# Antibody Fv edits at the interface with an anti-sigma factor antagonist

Target, an anti-sigma factor antagonist (possibly one domain of it): MTFTVTHARLDGGRARLRLAGELDLSTAPELTAAIDRLAAEGHRELLLDLTELTFCDSTGIAAFVRGDNLTAAAGGWLRITGATGRVARVLEMTGLADVLCYEADRADPATPAAS

Starting Fv, numbered sequentially along each chain: VH: QVQLQESGPGLVAPSQSLSITCTVSGFSLSVNAVNWVRQPPGKGLEWLGMITGSGITLYNSALKSRLSISKDNSKSQVFLKMNSLHTDDTARYYCAREENWAFEYWGQGTTVTVSS VL: DIVLTQSPASLSASVGETVTITCRASGNILLTLAWYQQKQGKSPQLLVYYVSNLADGVPSRFSGSGSGTQYSLKINSLQPDDFGSYYCQHAYRLDTFGGGTKLEIK

The two are predicted to dock like this:
């Protein structure tokens, strides 16, 4: 009902985190802990799948930014994908969409080789 | 009751190393990140670095070659080490617990003077 | 690295006045801006996090705003207890503090 984070290992030491439900003050610590643990285990490239995320406020935004800080410091990256509706609007208005979006979520013809 | 308290050497000679201990209570170092901040006399605040619950460290880019942050979760202690001290490193050194990436809880700070 | 420039560096005001302190970032900080108050001889205290959220116990006469690279802290109806130094801080990639603003009684 509230929030879940599940992950699967991808090729090359990447991890995908599937987020579902509502990301807010009460649930953001669960995401932050998951990112911290994966980074400490050596996963430096994290893809956050927001397809099933239905709500995200300022504390959720802070969790994404903190994850980007940690992965970038390790020489990796954190990217988001699959946001829709209200969540996509929030990501666009805060500027995260321009910085953290992965693959073809945008019409940008240039894609970094890191994917 | 979240509390942080810094303990350091007071006076240190140039070119030597600085070691400061932050002793915490009321929260777990295995979960919460701790940040280090310093303030030279009459000057502003300067972030030095941090350590996460899982032990990942981040450092101020200008200082990272001289800084090391570590911790001992079982002793509830975080350690700051700075090598190759200069007189410009004279400052009050704080540790702070991060919450929502902001620093809501601060220690009282400890003054370190680097002088010949 | 992103630099935060606070203005003014110092400000004199009377009790009851409204003041605004600004913080400009040299690049996008993704709204990770916080504000701190520091009284002489004391540790900093958090006032505002994530641009506009008041920390627990902070009076509603404090308010934060901004986006992109421009941010402000507004203090309505200054009280004697509000005089001191104010710092902005961002948390994108690495943390950085602004240079500070000293608010003095006129």
């Amino acid at each position: 009902m509230t929030f879940t984070v599940t992950h699967a290992r991808l090729d090359g030491g990447r991890a995908r985190l599937r987020l579902a439900g509502e990301l807010d003050l009460s649930t953001a610590p669960e995401l932050t802990a998951a990112i911290d643990r994966l980074a400490a285990e050596g996963h430096r490239e994290l893809l956050l799948d927001l397809t099933e995320l239905t709500f995200c406020d300022s504390t959720g935004i802070a969790a994404f930014v903190r994850g980007d800080n940690l992965t970038a410091a390790a020489g990796g990256w954190l990217r988001i994908t699959g946001a829709t509706g209200r969540v996509a609007r929030v990501l666009e208005m805060t500027g995260l969409a321009d910085v953290l979006c992965y693959e073809a979520d945008r019409a940008d013809p240039a894609t970094p080789a890191a994917s | 009751q979240v509390q942080l308290q810094e303990s350091g050497p007071g006076l240190v000679a140039p070119s030597q190393s600085l070691s400061i201990t932050c002793t915490v209570s009321g929260f777990s170092l295995s979960v919460n990140a701790v940040n280090w901040v310093r303030q030279p006399p009459g000057k502003g605040l300067e972030w030095l670095g941090m350590i996460t619950g899982s032990g990942i460290t981040l450092y101020n880019s200008a200082l990272k070659s001289r800084l090391s942050i570590s911790k001992d979760n079982s002793k509830s202690q975080v350690f700051l080490k700075m090598n190759s001290l200069h007189t410009d490193d004279t400052a009050r050194y704080y540790c702070a617990r991060e919450e929502n990436w902001a620093f809501e809880y601060w220690g009282q700070g400890t003054t370190v003077t680097v002088s010949s | 690295d992103i630099v935060l420039t606070q203005s003014p560096a110092s400000l004199s005001a009377s009790v009851g006045e409204t003041v605004t302190i600004t913080c400009r970032a040299s690049g996008n900080i993704l709204l990770t801006l916080a504000w701190y108050q520091q009284k002489q001889g004391k540790s900093p205290q958090l006032l505002v996090y994530y641009v506009s959220n008041l920390a627990d116990g902070v009076p509603s006469r404090f308010s934060g705003s901004g986006s992109g690279t421009q941010y402000s802290l507004k203090i309505n109806s200054l009280q004697p207890d509000d005089f001191g130094s104010y710092y902005c801080q961002h948390a994108y990639r690495l943390d950085t503090f602004g240079g500070g603003t000293k608010l003095e009684i006129k």

All structures and effects on binding described here are computed predictions rather than measurements.

## The light-chain edge

The light-chain L31H/Y50F substitutions are predicted to enhance affinity for the target. In CDR-L1, H31 rests against target T94, as the leucine did. In CDR-L2, F50 lies against target S58, which the tyrosine only grazed. Losing the hydroxyl may let the ring sit closer, although the two edits are not separated here. Both are carried forward, and this mutant becomes the parent.

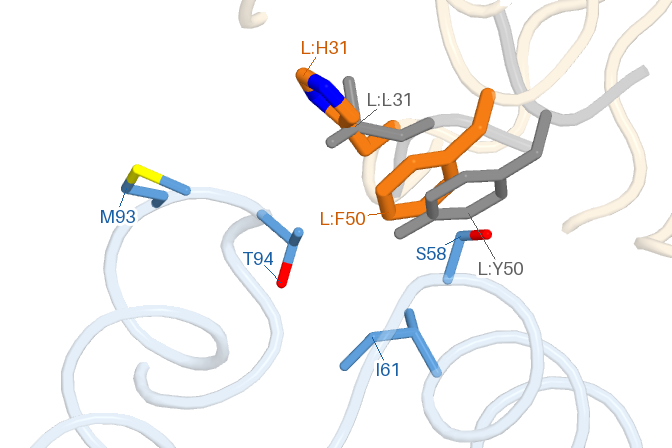
Light-chain L31H/Y50F near target S58, I61, M93 and T94, with old side chains in gray, new ones in orange and target residues in blue. Only one of the repeated predictions is pictured each time, with dashes for its possible hydrogen bonds; the description keeps to bonds found in a majority of the models.

## The heavy-chain loops and flanking light-chain positions

Computed for heavy-chain A33D/G53A/N100H: weaker binding to the target. In CDR-H1, D33 forms a salt bridge with target R66 where alanine had no steady contact, and in CDR-H3, H100 newly brushes target L25. CDR-H2, however, loosens. Heavy-chain T52 and the backbones at positions 53 and 54 lose hydrogen bonds to target D36, and heavy-chain I56 leaves target A39. These losses plausibly outweigh the new salt bridge, and the parent is retained.

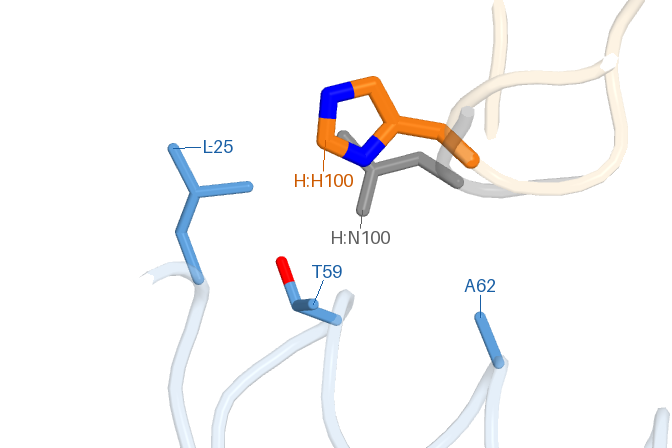
Heavy-chain N100H beside target L25, T59 and A62.

For heavy-chain L58E, predicted binding worsens sharply. The parent's leucine, in CDR-H2, makes a nonpolar contact with target L70. The mutant cannot be placed reliably on the target, so its contacts are unknown. A carboxylate is costly to strip of water and would gain little beside a leucine, which may explain the result.

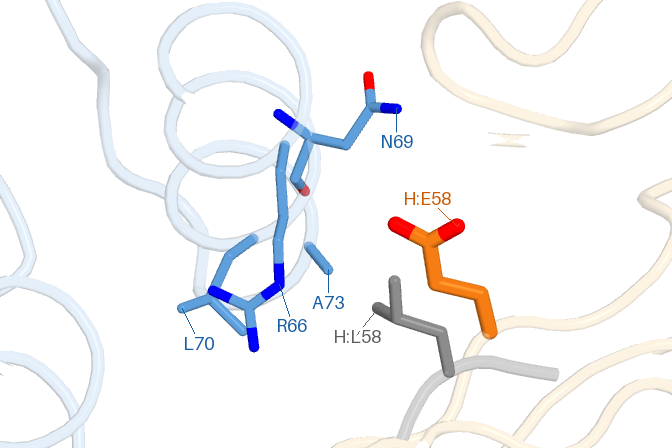
Heavy-chain L58E with target R66, N69, L70 and A73.

Heavy-chain A33D combined with light-chain H31I is predicted to reduce affinity. Light-chain I31 keeps the contact with target T94 and also reaches target I61, a reasonable partner for an aliphatic side chain. Heavy-chain D33 again pairs with target R66, and again the T52 and S54 backbone bonds to target D36 disappear, along with the I56 contact to target A39. The recurrence casts suspicion on the aspartate.

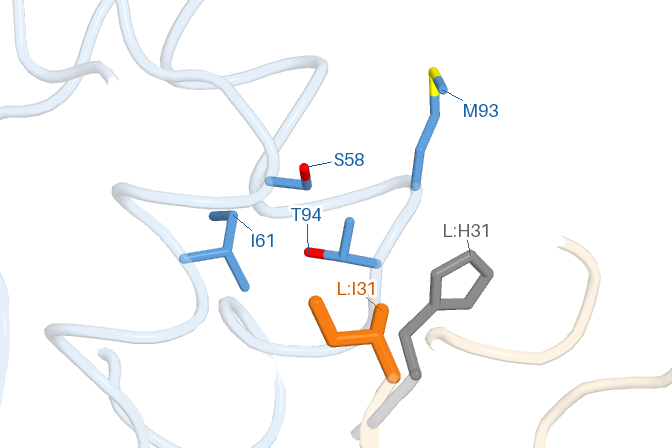
Light-chain H31I among target S58, I61, M93 and T94.

Computed for light-chain H31I/A91T: weaker binding. I31 again touches both target I61 and T94. In CDR-L3, T91 preserves alanine's hydrogen bond to target N69, which comes from the backbone and needs no particular side chain. The contacts do not explain the decline, and neither edit is kept.

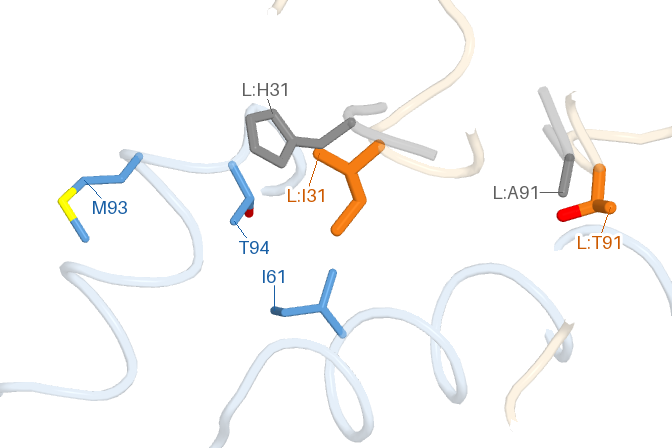
Light-chain H31I/A91T, shown with target I61, M93 and T94.

When heavy-chain A33D is examined alone, predicted binding worsens. The salt bridge to target R66 appears, and heavy-chain T52, S54 and I56 suffer the same losses at target D36 and A39, so this edit is sufficient to cause them. Target R66 already has a partner in heavy-chain E98 in the starting design. A second acid probably adds little, and accommodating it seems to pull CDR-H2 out of position.

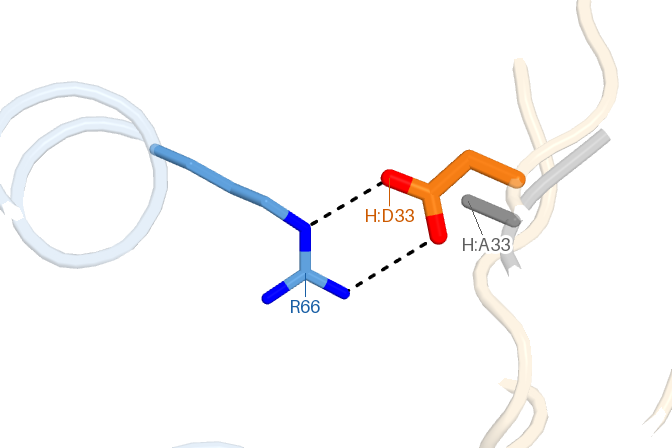
Heavy-chain A33D and target R66.

The light-chain F50Y reversion is predicted to reduce affinity. Both rings lie against target S58, and the restored hydroxyl gains no hydrogen bond to the target. Phenylalanine is thus favored in this parent, though the contacts do not show why.

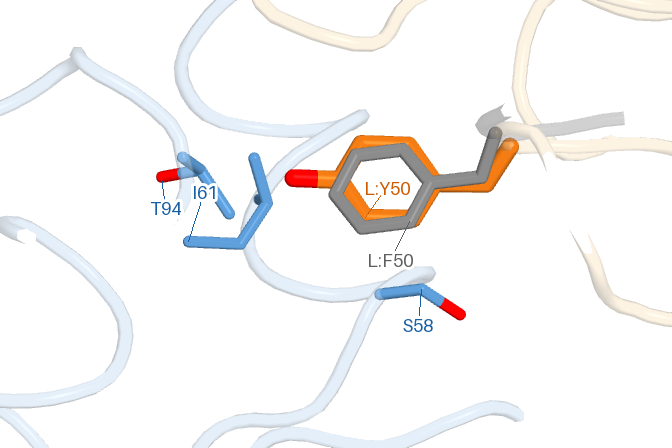
Light-chain F50Y near target S58, I61 and T94.

Computed for heavy-chain T52Y: weaker binding. The threonine hydrogen-bonds to target D36, whereas the much longer tyrosine lies against target L70. Neighboring heavy-chain S54 also loses all contact with D36, including its side-chain and backbone hydrogen bonds. The bulky ring apparently displaces a loop whose short hydroxyl side chains suit the target's carboxylate. The parent still carries only light-chain L31H/Y50F.

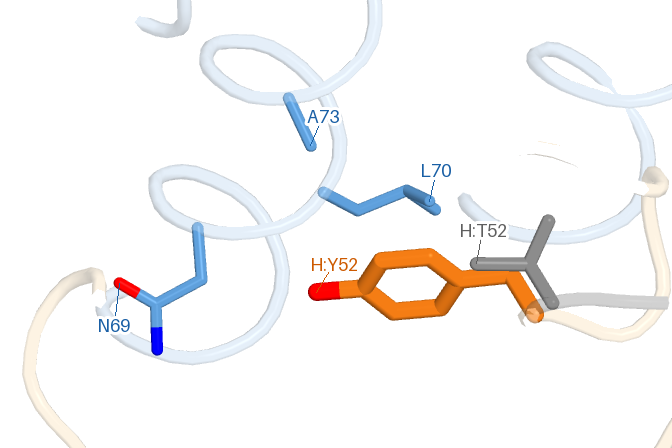
Heavy-chain T52Y with target N69, L70 and A73, the old binder superimposed on the new pose.

## CDR-H3 and the surrounding loops

With heavy-chain W101L and light-chain H31I/F50Y together, predicted binding improves. In CDR-H3, the tryptophan touched target A62 and hydrogen-bonded to its backbone. Leucine gives up that bond but spans A62, V65 and R66 on the target helix. Light-chain I31 adds target I61 to its T94 contact, and Y50 adds target A62 to S58. Heavy-chain M50 comes against target R66, while light-chain T32 leaves target V65.

Light-chain H31I and F50Y have so far appeared only in less favorable mutants, which suggests that their value depends on context. The smaller residue at heavy-chain 101 may let the surrounding loops settle differently, but no edit is isolated here. All three enter the new parent, which differs from the start by heavy-chain W101L and light-chain L31I.

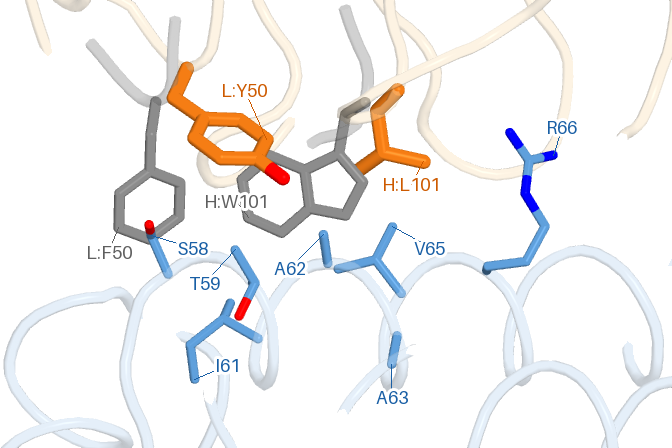
Heavy-chain W101L and light-chain F50Y along target S58, T59, I61, A62, A63, V65 and R66.

Heavy-chain L101W paired with light-chain I31A is predicted to reduce affinity. The tryptophan retains only target A62, and alanine appears too short to reach target I61 or T94. Light-chain L30 and T32 pick up target V65, and Y50 picks up target I61. However, heavy-chain M50 and I56 lose target R66 and L70, respectively, and light-chain Y92 loses its hydrogen bond to target D68. Either edit could account for the decline.

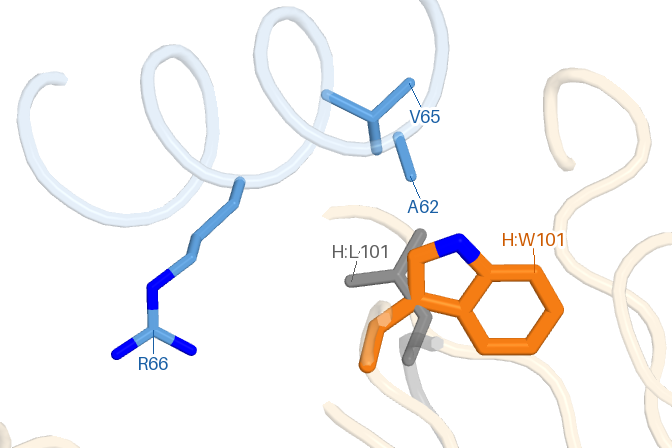
Heavy-chain L101W against target A62, V65 and R66.

Computed for heavy-chain L101S: weaker binding. Serine only skims target A62 and leaves V65 and R66, and heavy-chain M50 also loses R66. New contacts from light-chain I31 to target S58 and from Y92 to target V65 do not compensate. This single edit supports the inference that leucine supplies useful nonpolar surface, and that simply removing bulk at this position is not enough.

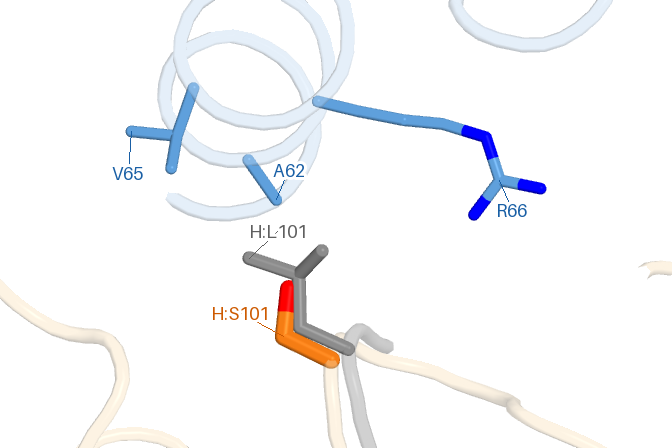
Heavy-chain L101S facing target A62, V65 and R66.

For heavy-chain G53R with light-chain Y92K, predicted binding worsens greatly. In the parent, G53 sits at the fringe of target D36 and Y92 hydrogen-bonds to target D68. Positive charges near these aspartates might seem complementary, but the mutant yields no trustworthy binding geometry. Arginine may crowd the CDR-H2 turn, or lysine may be a poor substitute for the aromatic ring. The two possibilities cannot be distinguished.

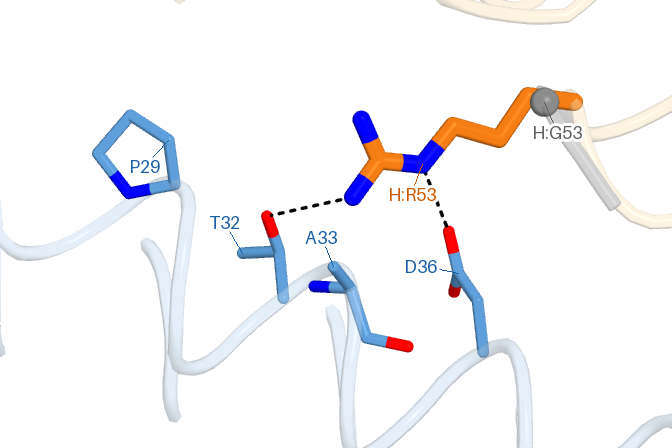
Heavy-chain G53R near target P29, T32, A33 and D36.

Heavy-chain L101Y together with light-chain L30I/I31W is predicted to reduce affinity. Y101 keeps target A62 and R66, adds target A63 and hydrogen-bonds to target T32, but leaves V65. Light-chain I30 sits more firmly on target V65, G95 and L96 than the leucine did, while W31 keeps target T94 and trades I61 for M93. Elsewhere, light-chain T32 touches target V65 and N53 bonds to target S58, but light-chain Y50 leaves S58 and heavy-chain I56 leaves target L70. The larger rings may shift the fit, so that added contacts bring no net benefit.

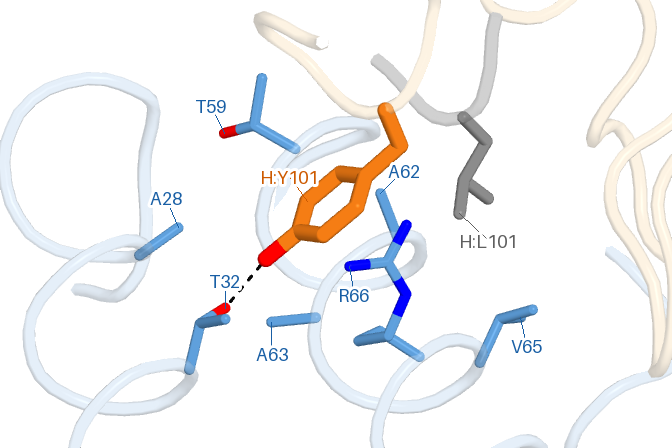
Heavy-chain L101Y among target A28, T32, T59, A62, A63, V65 and R66.

Computed for heavy-chain N100H: tighter binding. The asparagine lightly touches target T59, whereas histidine lightly touches target L25 and R66. Heavy-chain L58 moves from target L70 to A73, and M50 loses target R66. These small changes offer no clear explanation for the gain. The edit earlier accompanied heavy-chain A33D/G53A in a different parent, where any benefit could have been masked. H100 joins the parent.

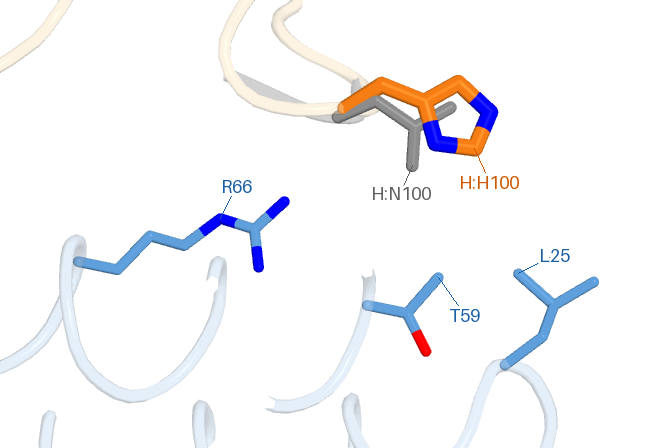
Heavy-chain N100H beside target L25, T59 and R66.

## CDR-H2 and CDR-L3

In the heavy-chain G53K/I56M/L58F mutant, predicted binding worsens markedly. K53 forms a salt bridge with target D36 in place of glycine's backbone hydrogen bond, but heavy-chain T52 and S54 lose their hydrogen bonds to that residue. M56 keeps target L70 and abandons A39 and A40, while F58 retains the leucine's contact with target A73. Light-chain L30 and Y92 gain contacts with target V65 and D68, respectively. As with heavy-chain A33D, a new salt bridge coincides with disruption around D36, though here the responsible edit is unknown.

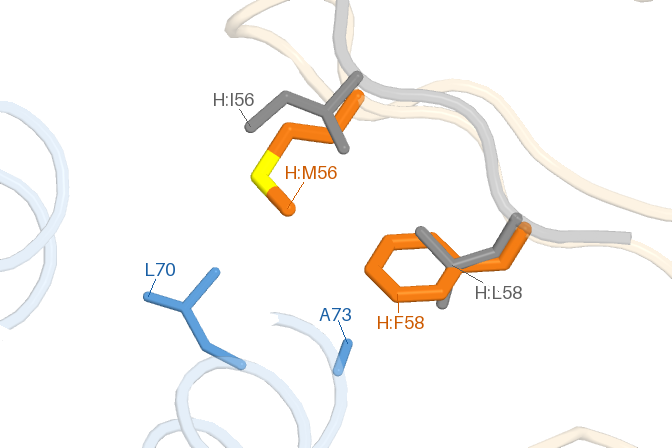
Heavy-chain I56M/L58F with target L70 and A73, the old binder superimposed on the new pose.

Heavy-chain L58V combined with light-chain A91V is predicted to be roughly neutral with respect to affinity. V58 still reaches target A73, and V91 keeps the backbone hydrogen bond to target N69. Both edits preserve nonpolar character, which probably explains the tolerance. The parent is retained.

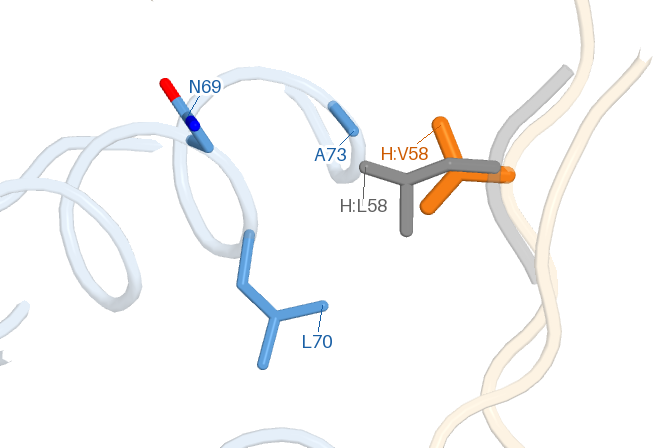
Heavy-chain L58V near target N69, L70 and A73.

## The interface as a whole

The best design carries heavy-chain N100H/W101L and light-chain L31I. Its interface is modelled with confidence, and it is predicted to bind far better than the starting Fv.

Final sequence: VH: QVQLQESGPGLVAPSQSLSITCTVSGFSLSVNAVNWVRQPPGKGLEWLGMITGSGITLYNSALKSRLSISKDNSKSQVFLKMNSLHTDDTARYYCAREEHLAFEYWGQGTTVTVSS VL: DIVLTQSPASLSASVGETVTITCRASGNILITLAWYQQKQGKSPQLLVYYVSNLADGVPSRFSGSGSGTQYSLKINSLQPDDFGSYYCQHAYRLDTFGGGTKLEIK

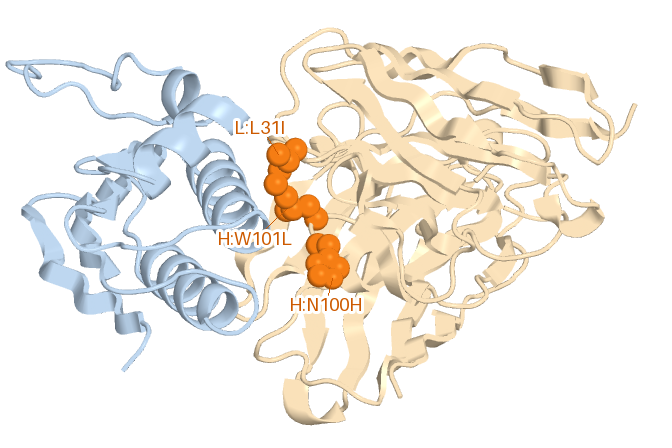
The final complex, with the target in pale blue, the binder in pale orange and side chains that differ from the start as orange spheres.

The predictions favor a binder that surrounds target D36 with hydrogen bonds from small CDR-H2 residues: heavy-chain T52, G53 and S54. Every mutant seen to lose bonds from this group fares worse. Beside it, aliphatic side chains suit target A39, A40, L70 and A73, with isoleucine at heavy-chain 56 and leucine, or perhaps valine, at 58.

At target A62, V65 and R66, the models favor a medium-sized nonpolar side chain, leucine at heavy-chain 101, with histidine next to it at 100. On the light chain, L30 covers target G95 and L96, I31 covers target I61 and T94, and an aromatic ring at 50 meets target S58, with the preferences at 31 and 50 apparently depending on context. The polar anchors, never edited singly, are heavy-chain E98 to target R66, light-chain Y92 and R93 to target D68, and the light-chain 91 and 93 backbones to target N69.

The predictions argue against an acid at heavy-chain 33 or 58, a bulky ring at 52 and serine at 101. Less directly, they disfavor enlarging heavy-chain G53 or placing a large aromatic at 101. Above all, they disfavor gaining a salt bridge at the cost of the hydrogen bonds around target D36.